A binder for this site on the GIY-YIG domain of UvrABC system protein C from Thermosipho africanus faced a mixed chemical problem. Greasy side chains lay among charged and polar ones, across helices, strands and loops. Burying greasy surface is generally favorable, but a polar group stripped of water needs a new partner.

Target sequence: EKPGVYIFKNGSEYIYIGKAKNLKRRLNSHFSLKEEKSRLIVEESNSLEVIIVKNEKEALLLEATLIFKHKPKYNI

Starting nanobody: EVQLVESGGGVVQPGGSLRLSCAASGFTYDDYLDHWYRQAAGIERELIAAIFILGDTYYVDSVKGRFTISRDNSENTMYLQMNSLRAEDTGLYYCARFNVVPVGSPRPNRKIWGQGTLVTVSS

This is the structural model for those sequences.
């Protein structure tokens, strides 16, 4: 149960950034949805990276910072 | 060195079954998002099934109820059980794996693809 931020990328392009209080559980369920967006994120990405933080509050702040800085394709 | 190797493809009649295997080797991280894709002639590869880190599964509507993805971590192998096969299921089937890695990892682990295994469904 590790809180943090997860980052889908295609090379240098940021595809999607999200946060979780439990990274494994969120990533387990992120692509179980029938939403077209979730399929596109998986199909367009070639890497998946995580940043582990101390708690949910830090994950939320980090996610917001990274989304603002990188403006990922599917976060807008 | 990381590898995914597919096997189990072949020729089968409509209504038949095949079980595809995808053997993984060389991976150093425990957390994976594993997928099957297929590619018919002249068409881009499409995601058809996925198995997530804790074992939840996803299927596109065209295969839901007929295909089952599974994973045996003790053998480092994932499977696609394909039942009730149809002519439109003919194509090259690829397995793919995302490693989930910390940012800044010294070896950035990209999505890894197998070479593909051919499935032909014909009378």
């Amino acid at each position: 149960e590790k809180p943090g931020v997860y980052i889908f990328k295609n090379g240098s392009e940021y595809i999607y950034i999200g946060k979780a209080k439990n990274l494994k559980r969120r990533l387990n369920s992120h692509f179980s949805l029938k939403e077209e967006k979730s399929r596109l994120i998986v199909e367009e990405s070639n890497s998946l990276e995580v940043i582990i933080v101390k708690n949910e509050k830090e994950a939320l702040l980090l996610e917001a910072t990274l989304i603002f800085k990188h403006k990922p394709k599917y976060n807008i | 060195e990381v590898q995914l190797v597919e096997s189990g493809g072949g020729v089968v009649q409509p209504g038949g079954s095949l079980r595809l295997s995808c053997a993984a080797s060389g991976f150093t991280y425990d957390d994976y998002l594993d997928h099957w894709y297929r590619q018919a002639a002249g068409i881009e590869r499409e995601l058809i099934a996925a198995i997530f880190i804790l074992g939840d599964t996803y299927y596109v509507d065209s295969v839901k109820g007929r295909f089952t993805i599974s994973r045996d971590n003790s053998e480092n192998t994932m499977y696609l059980q394909m039942n009730s096969l149809r002519a439109e299921d003919t194509g090259l089937y690829y397995c793919a794996r995302f490693n989930v890695v910390p940012v800044g990892s010294p070896r950035p682990n990209r999505k890894i693809w197998g070479q593909g295994t051919l499935v032909t469904v014909s009378s």

All structures and binding outcomes here were computed predictions, not measurements. Residues are numbered sequentially along each chain, without an antibody scheme. Every substitution was made in the binder's running best, initially the starting nanobody.

## Round 1: L54Y/R110T

L54, in the CDR2 loop, touched target N28 and hydrogen-bonded to it through its backbone, while R110 in CDR3 grazed target N46 and S47. The L54Y/R110T form was predicted to grip less tightly. No reliable pose emerged, and neither substitution could be blamed alone.

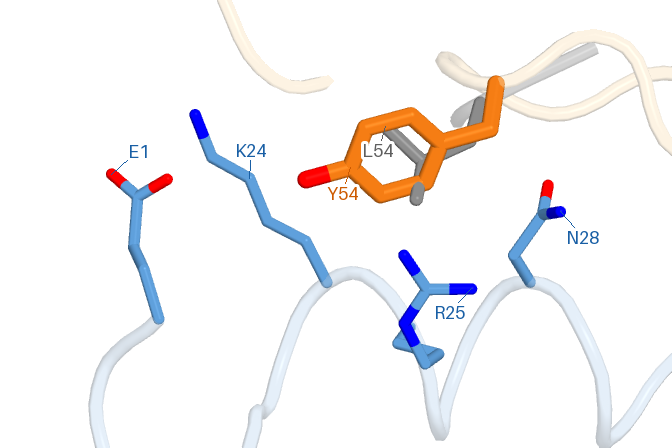
L54Y is shown near target K24, R25 and N28, with the old side chain gray, the new one orange and target residues blue. Here and below, any dashes link polar atoms that lie close in one sampled model; the text follows the consensus of the predictions, so the two can differ.

## Round 2: L54D

The same leucine against target N28 became aspartate. The computed outcome was a binder much looser than the running best. Its placement was uncertain, but aspartate plausibly offered less nonpolar surface and cost more to dehydrate.

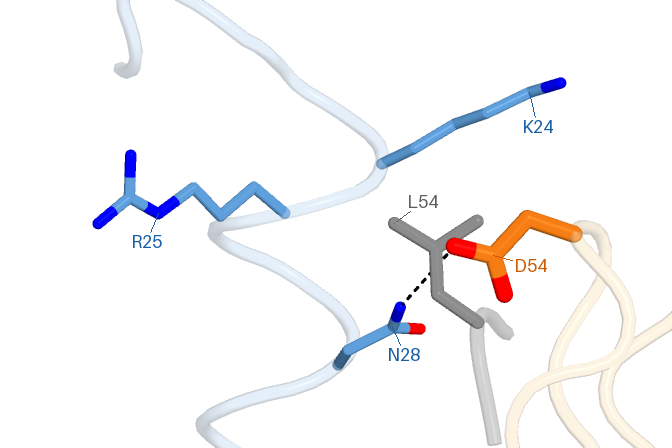
L54D appears beside target K24, R25 and N28.

## Round 3: D31Y

D31 in CDR1 had formed a salt bridge with target K24. With tyrosine there, predicted binding went down. No dependable contacts could be read, though a neutral ring would presumably forfeit the attraction to lysine.

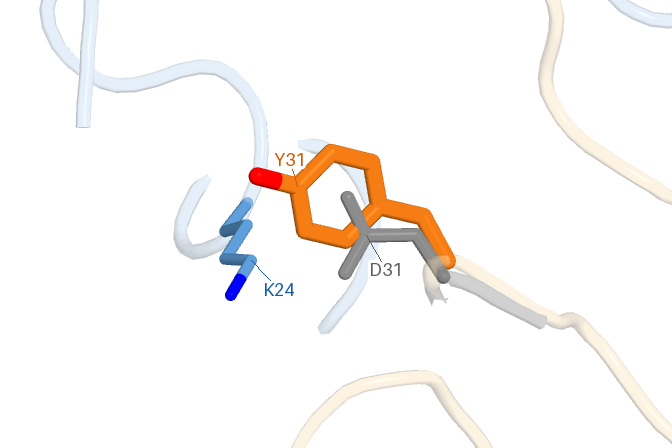
D31Y is shown with target K24.

## Round 4: V101N/K111E

In CDR3, V101 touched target E49 and paired backbones with target L48 and V50. K111 hydrogen-bonded to the target backbone at V42, S45 and N46. This form was predicted to grip far less tightly. It had no convincing pose, and either substitution could have been responsible.

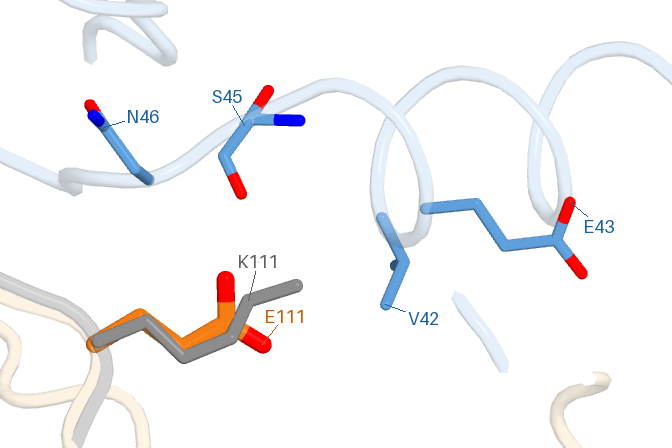
K111E is overlaid on the earlier pose beside target V42, E43, S45 and N46.

## Round 5: V100G

V100 in CDR3 nestled against target L27, L48 and V50. The glycine variant was modelled as much looser than the running best. Its geometry was unresolved, but removing the side chain probably uncovered this hydrophobic patch and made the loop floppier.

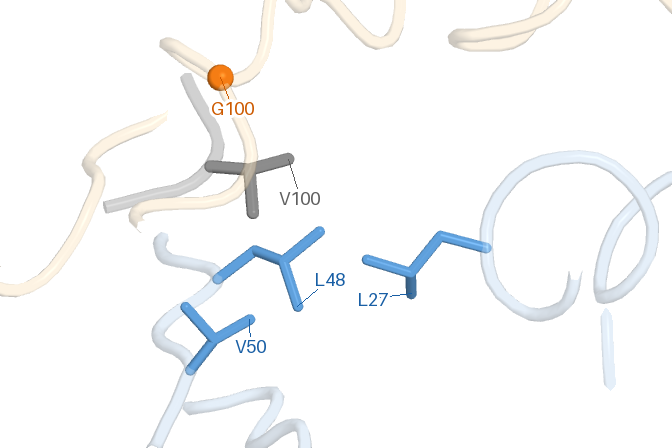
V100G is overlaid on the earlier pose with target L27, L48 and V50.

## Round 6: K111I

Isoleucine replaced the lysine that bonded to the target backbone at V42, S45 and N46. Predicted binding fell sharply. No trustworthy pose remained. Lysine's ammonium group can donate hydrogen bonds to carbonyls at a helix end, and losing that ability was the likely cost.

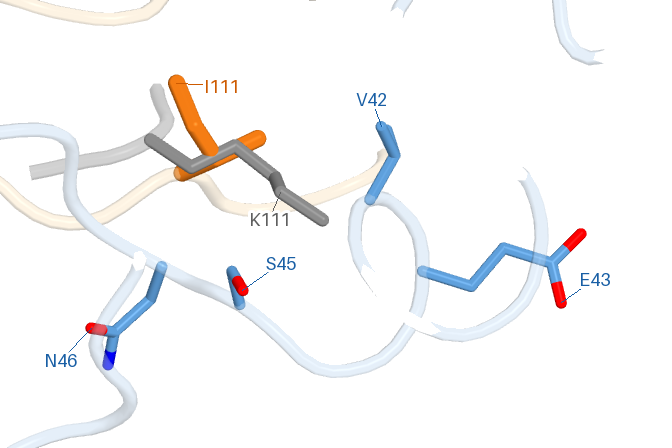
K111I appears with target V42, E43, S45 and N46.

## Round 7: Y58W

Y58 in CDR2 rested against target R39. The Y58W form was predicted to grip about as tightly, so tyrosine stayed. Tryptophan touched target L33, K34 and R39 and hydrogen-bonded to the backbone of target L33. Either aromatic ring apparently sufficed, and the added contacts brought no evident benefit.

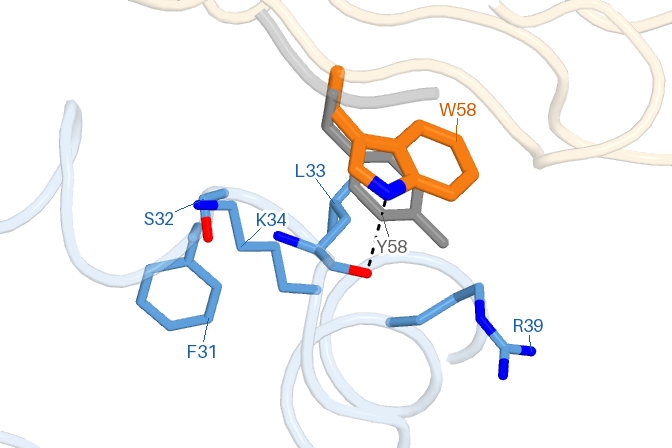
Y58W is shown among target L33, K34 and R39.

## Round 8: L54D/V103A

L54 contacted target N28, while V103 in CDR3 touched target E49 and I51 and paired backbones with target V50. The computed result was a binder far looser than the running best. No clear pose emerged, but L54D had done similar harm alone and could have explained the loss.

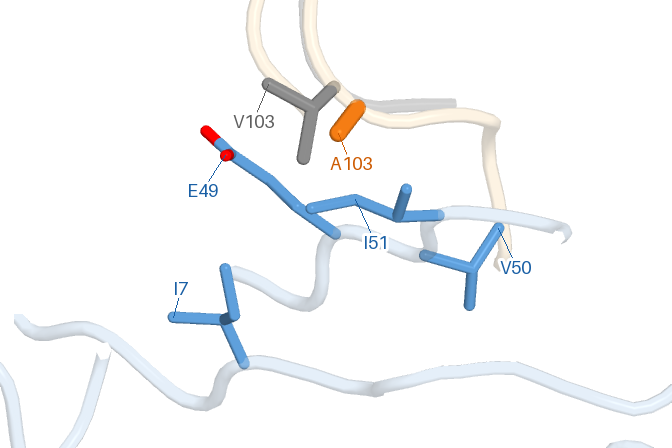
V103A appears near target I7, E49, V50 and I51.

## Round 9: I53R

I53 in CDR2 lay against target K24 and L27. With arginine substituted, predicted binding dropped. The new contacts were uncertain, although a positive charge probably sat poorly between a lysine and a leucine.

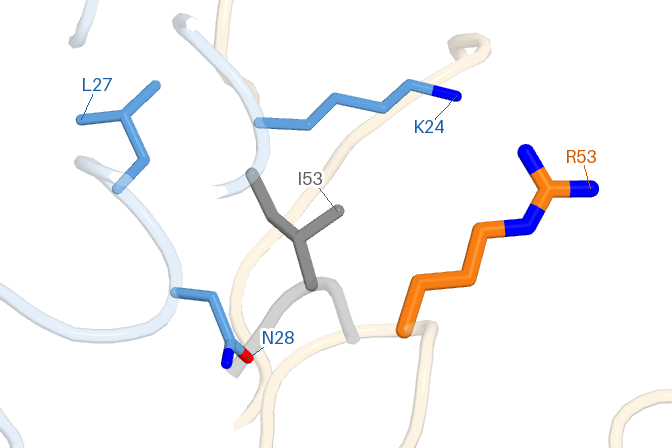
I53R is overlaid on the earlier pose near target K24, L27 and N28.

## Round 10: V103A

The valine against target E49 and I51 was now shortened on its own. The V103A form was expected to grip about as tightly, and valine was retained. Alanine lost the E49 contact but still touched target I51 and paired backbones with target V50, suggesting that side-chain bulk mattered little here.

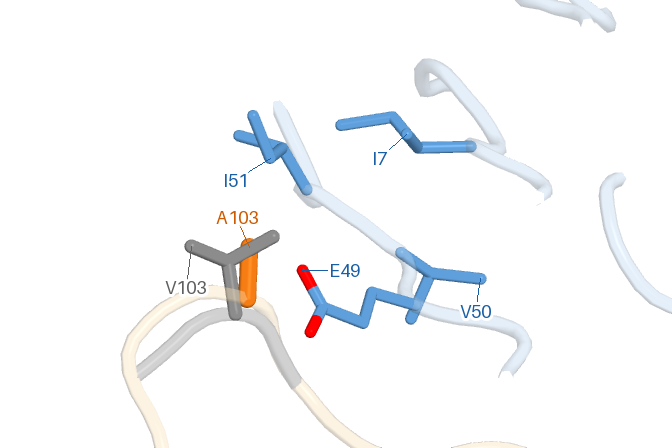
V103A is shown alongside target E49, V50 and I51.

## Round 11: F98L

F98 in CDR3 contacted target F8, V42, S45, N46 and S47. The leucine variant was modelled as tighter than the running best and took its place. L98 gave up target V42 and S45 but reached target L48, while binder D31 lost its packing against target K24. A smaller, flexible hydrophobic side chain may have fitted better than the rigid ring.

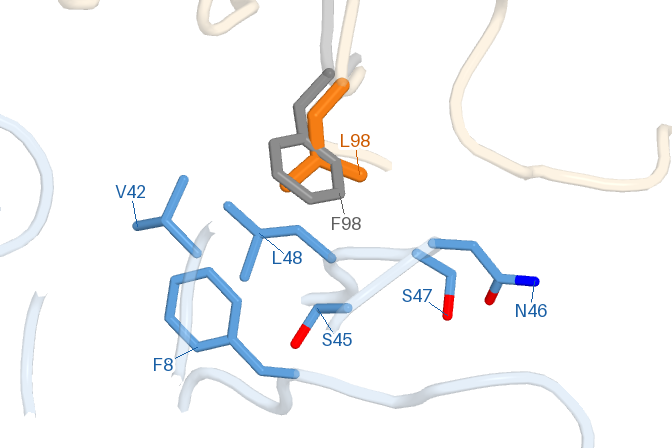
F98L appears among target F8, V42, S45, N46, S47 and L48.

## Round 12: F52N/V100W

F52 in CDR2 touched target N28 and F31, and V100 covered target L27, L48 and V50. With both substitutions, predicted binding went up, and they were carried forward with F98L.

N52 hydrogen-bonded to the backbone of target N28 and still touched target F31, while W100 kept valine's partners. Elsewhere, binder D31 regained target K24 and binder L33 reached target L33 and V42. Binder H35 left target V42, and binder L54 and D56 lost hydrogen bonds to target N28. Asparagine's new bond may have helped, but this round alone could not assign credit.

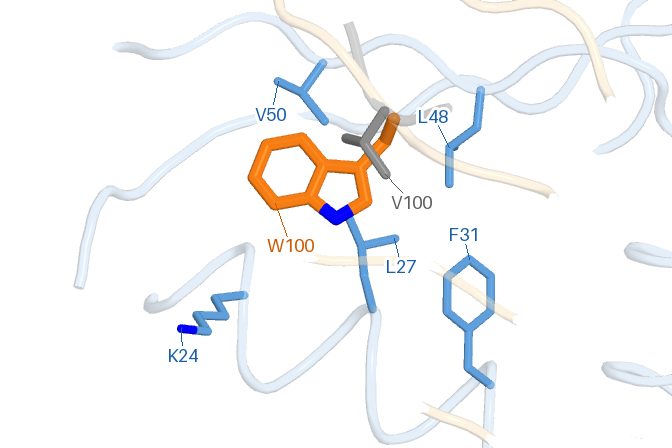
V100W is shown with target L27, F31, L48 and V50.

## Round 13: D31S/V101I

D31 now touched target K24 and hydrogen-bonded to target N28, while V101 paired backbones with target L48 and V50. This form was predicted to grip much less tightly. S31 kept only the N28 bond, and I101 made no stable contact. Lost charge attraction, disrupted strand pairing or both could have been the cause.

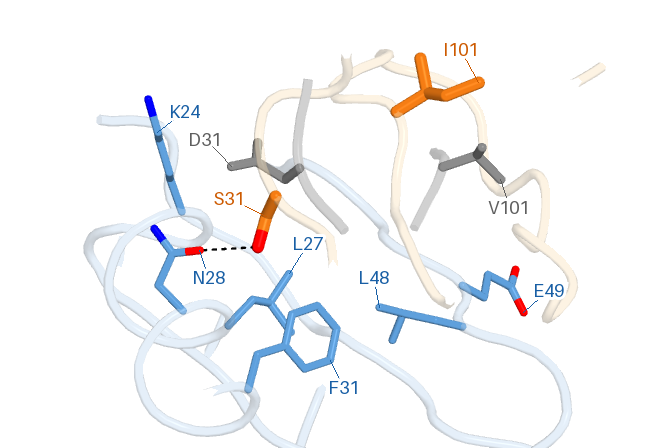
D31S/V101I appears with target K24, N28, L48 and E49.

## Round 14: K111D

K111 still bonded to the target backbone at V42, S45 and N46. The aspartate variant was computed to be far looser than the running best. It could not be placed reliably. Like isoleucine and glutamate, aspartate lacked a side-chain donor for carbonyls, a plausible shared defect.

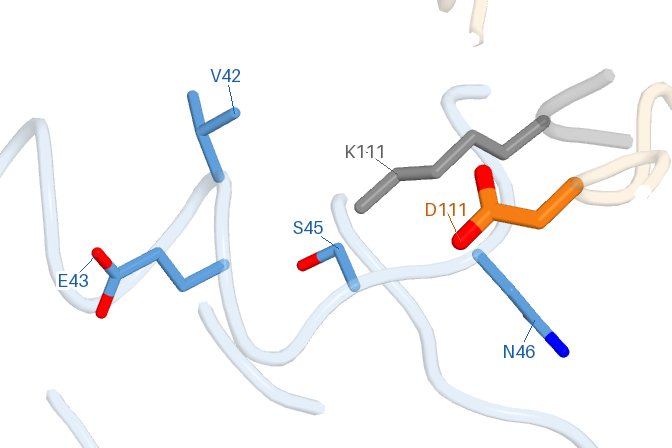
K111D is shown near target V42, E43, S45 and N46.

## Round 15: Y58S

Y58 now leaned on target L33 and R39. With serine there, predicted binding declined. S58 touched target L33 and bonded to its backbone but lost target R39, and several other contacts shifted. Since tryptophan had been tolerated, a ring large enough to reach the arginine probably mattered.

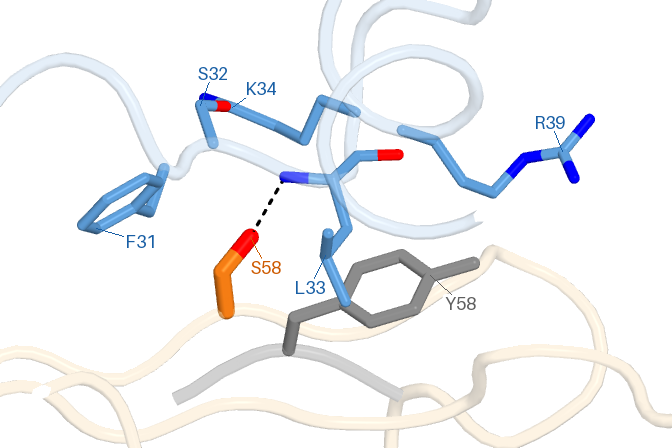
Y58S appears beside target L33, K34 and R39.

## Round 16: L33I

Binder L33 in CDR1 sat against target F31, L33 and V42. The L33I form was predicted to grip far less tightly. Isoleucine lost target V42, which binder H35 picked up. Branching nearer the backbone may have spoiled the fit, though the contacts hardly explained so large a loss.

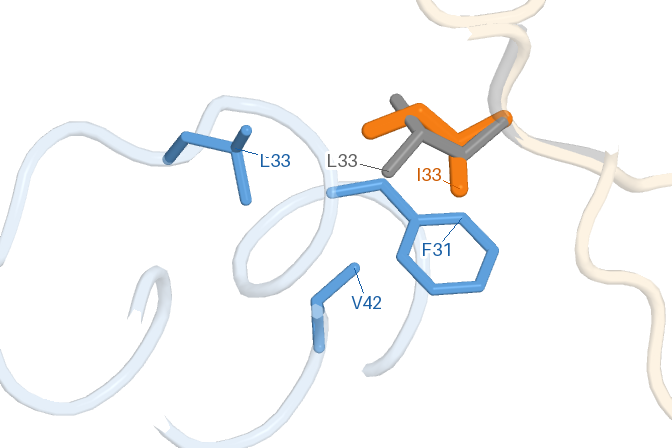
Binder L33I is shown with target F31, L33 and V42.

## Round 17: L33I/Y58S

Binder L33 touched target F31, L33 and V42, and binder Y58 touched target L33 and R39. The modelled outcome was a binder looser than the running best. I33 only brushed target L27, while S58 again bonded to the backbone of target L33 without reaching R39. The loss was milder than with L33I alone, so the effects did not simply add, and the contacts did not establish why.

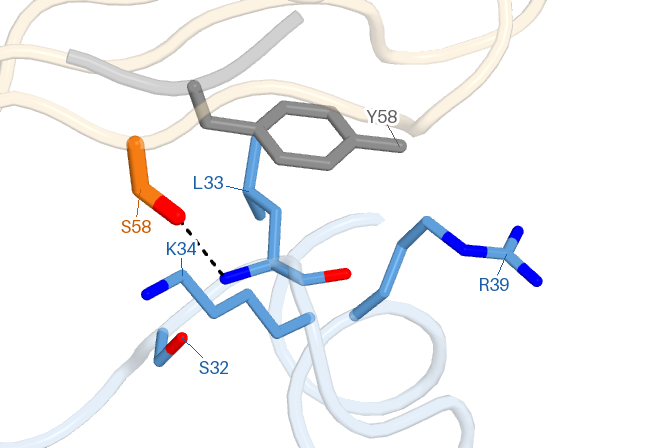
Y58S is shown near target S32, L33, K34 and R39.

## Round 18: W100V

W100, against target L27, L48 and V50, was returned to valine. Predicted binding rose, and the substitution was kept. V100 held those partners and added target F31, while binder L98 gained contact with target L48. With glycine also disfavored, the patch seemed to suit a medium-sized hydrophobic side chain. This design differed from that of round 11 only by F52N, which pointed to asparagine as the source of round 12's gain.

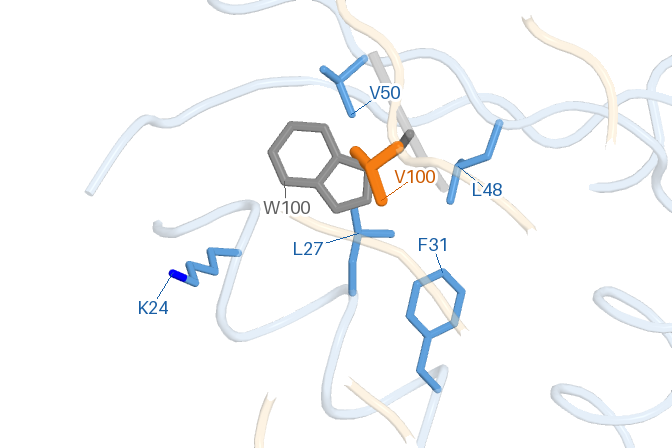
W100V appears among target L27, F31, L48 and V50.

## The final design

The best design overall carried F52N/F98L and was predicted to bind far more tightly than the starting nanobody.

Final sequence: EVQLVESGGGVVQPGGSLRLSCAASGFTYDDYLDHWYRQAAGIERELIAAINILGDTYYVDSVKGRFTISRDNSENTMYLQMNSLRAEDTGLYYCARLNVVPVGSPRPNRKIWGQGTLVTVSS

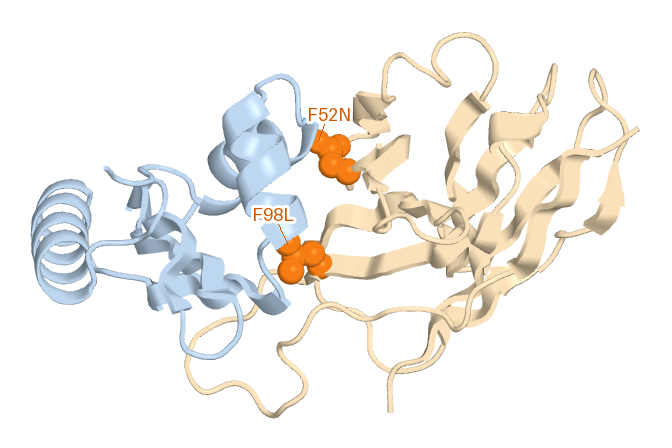
The whole final complex shows the target in pale blue and the binder in pale orange, with the F52N/F98L side chains as orange spheres.

The predictions favored compact aliphatic side chains over the target's hydrophobic surface: leucine at binder position 98 against target F8, F31 and L48, valine at 100 against target L27, F31, L48 and V50, and leucine at 33 against target F31, L33 and V42.

Around these, they favored matched polar partners: asparagine at binder position 52 for the backbone of target N28, lysine at 111 for the target backbone at V42 and S45, and aspartate at 31 near target K24. Binder V101 and V103 paired backbones with the target strand, with alanine tolerated at 103. An aromatic ring at binder position 58 suited target R39, and nonpolar I53 and L54 suited the helix around target N28.

In the binder, the predictions argued against arginine at 53, aspartate at 54, tyrosine at 31, isoleucine at 33, serine at 58, phenylalanine at 52 or 98, either extreme of size at 100, and an acidic or greasy replacement for K111.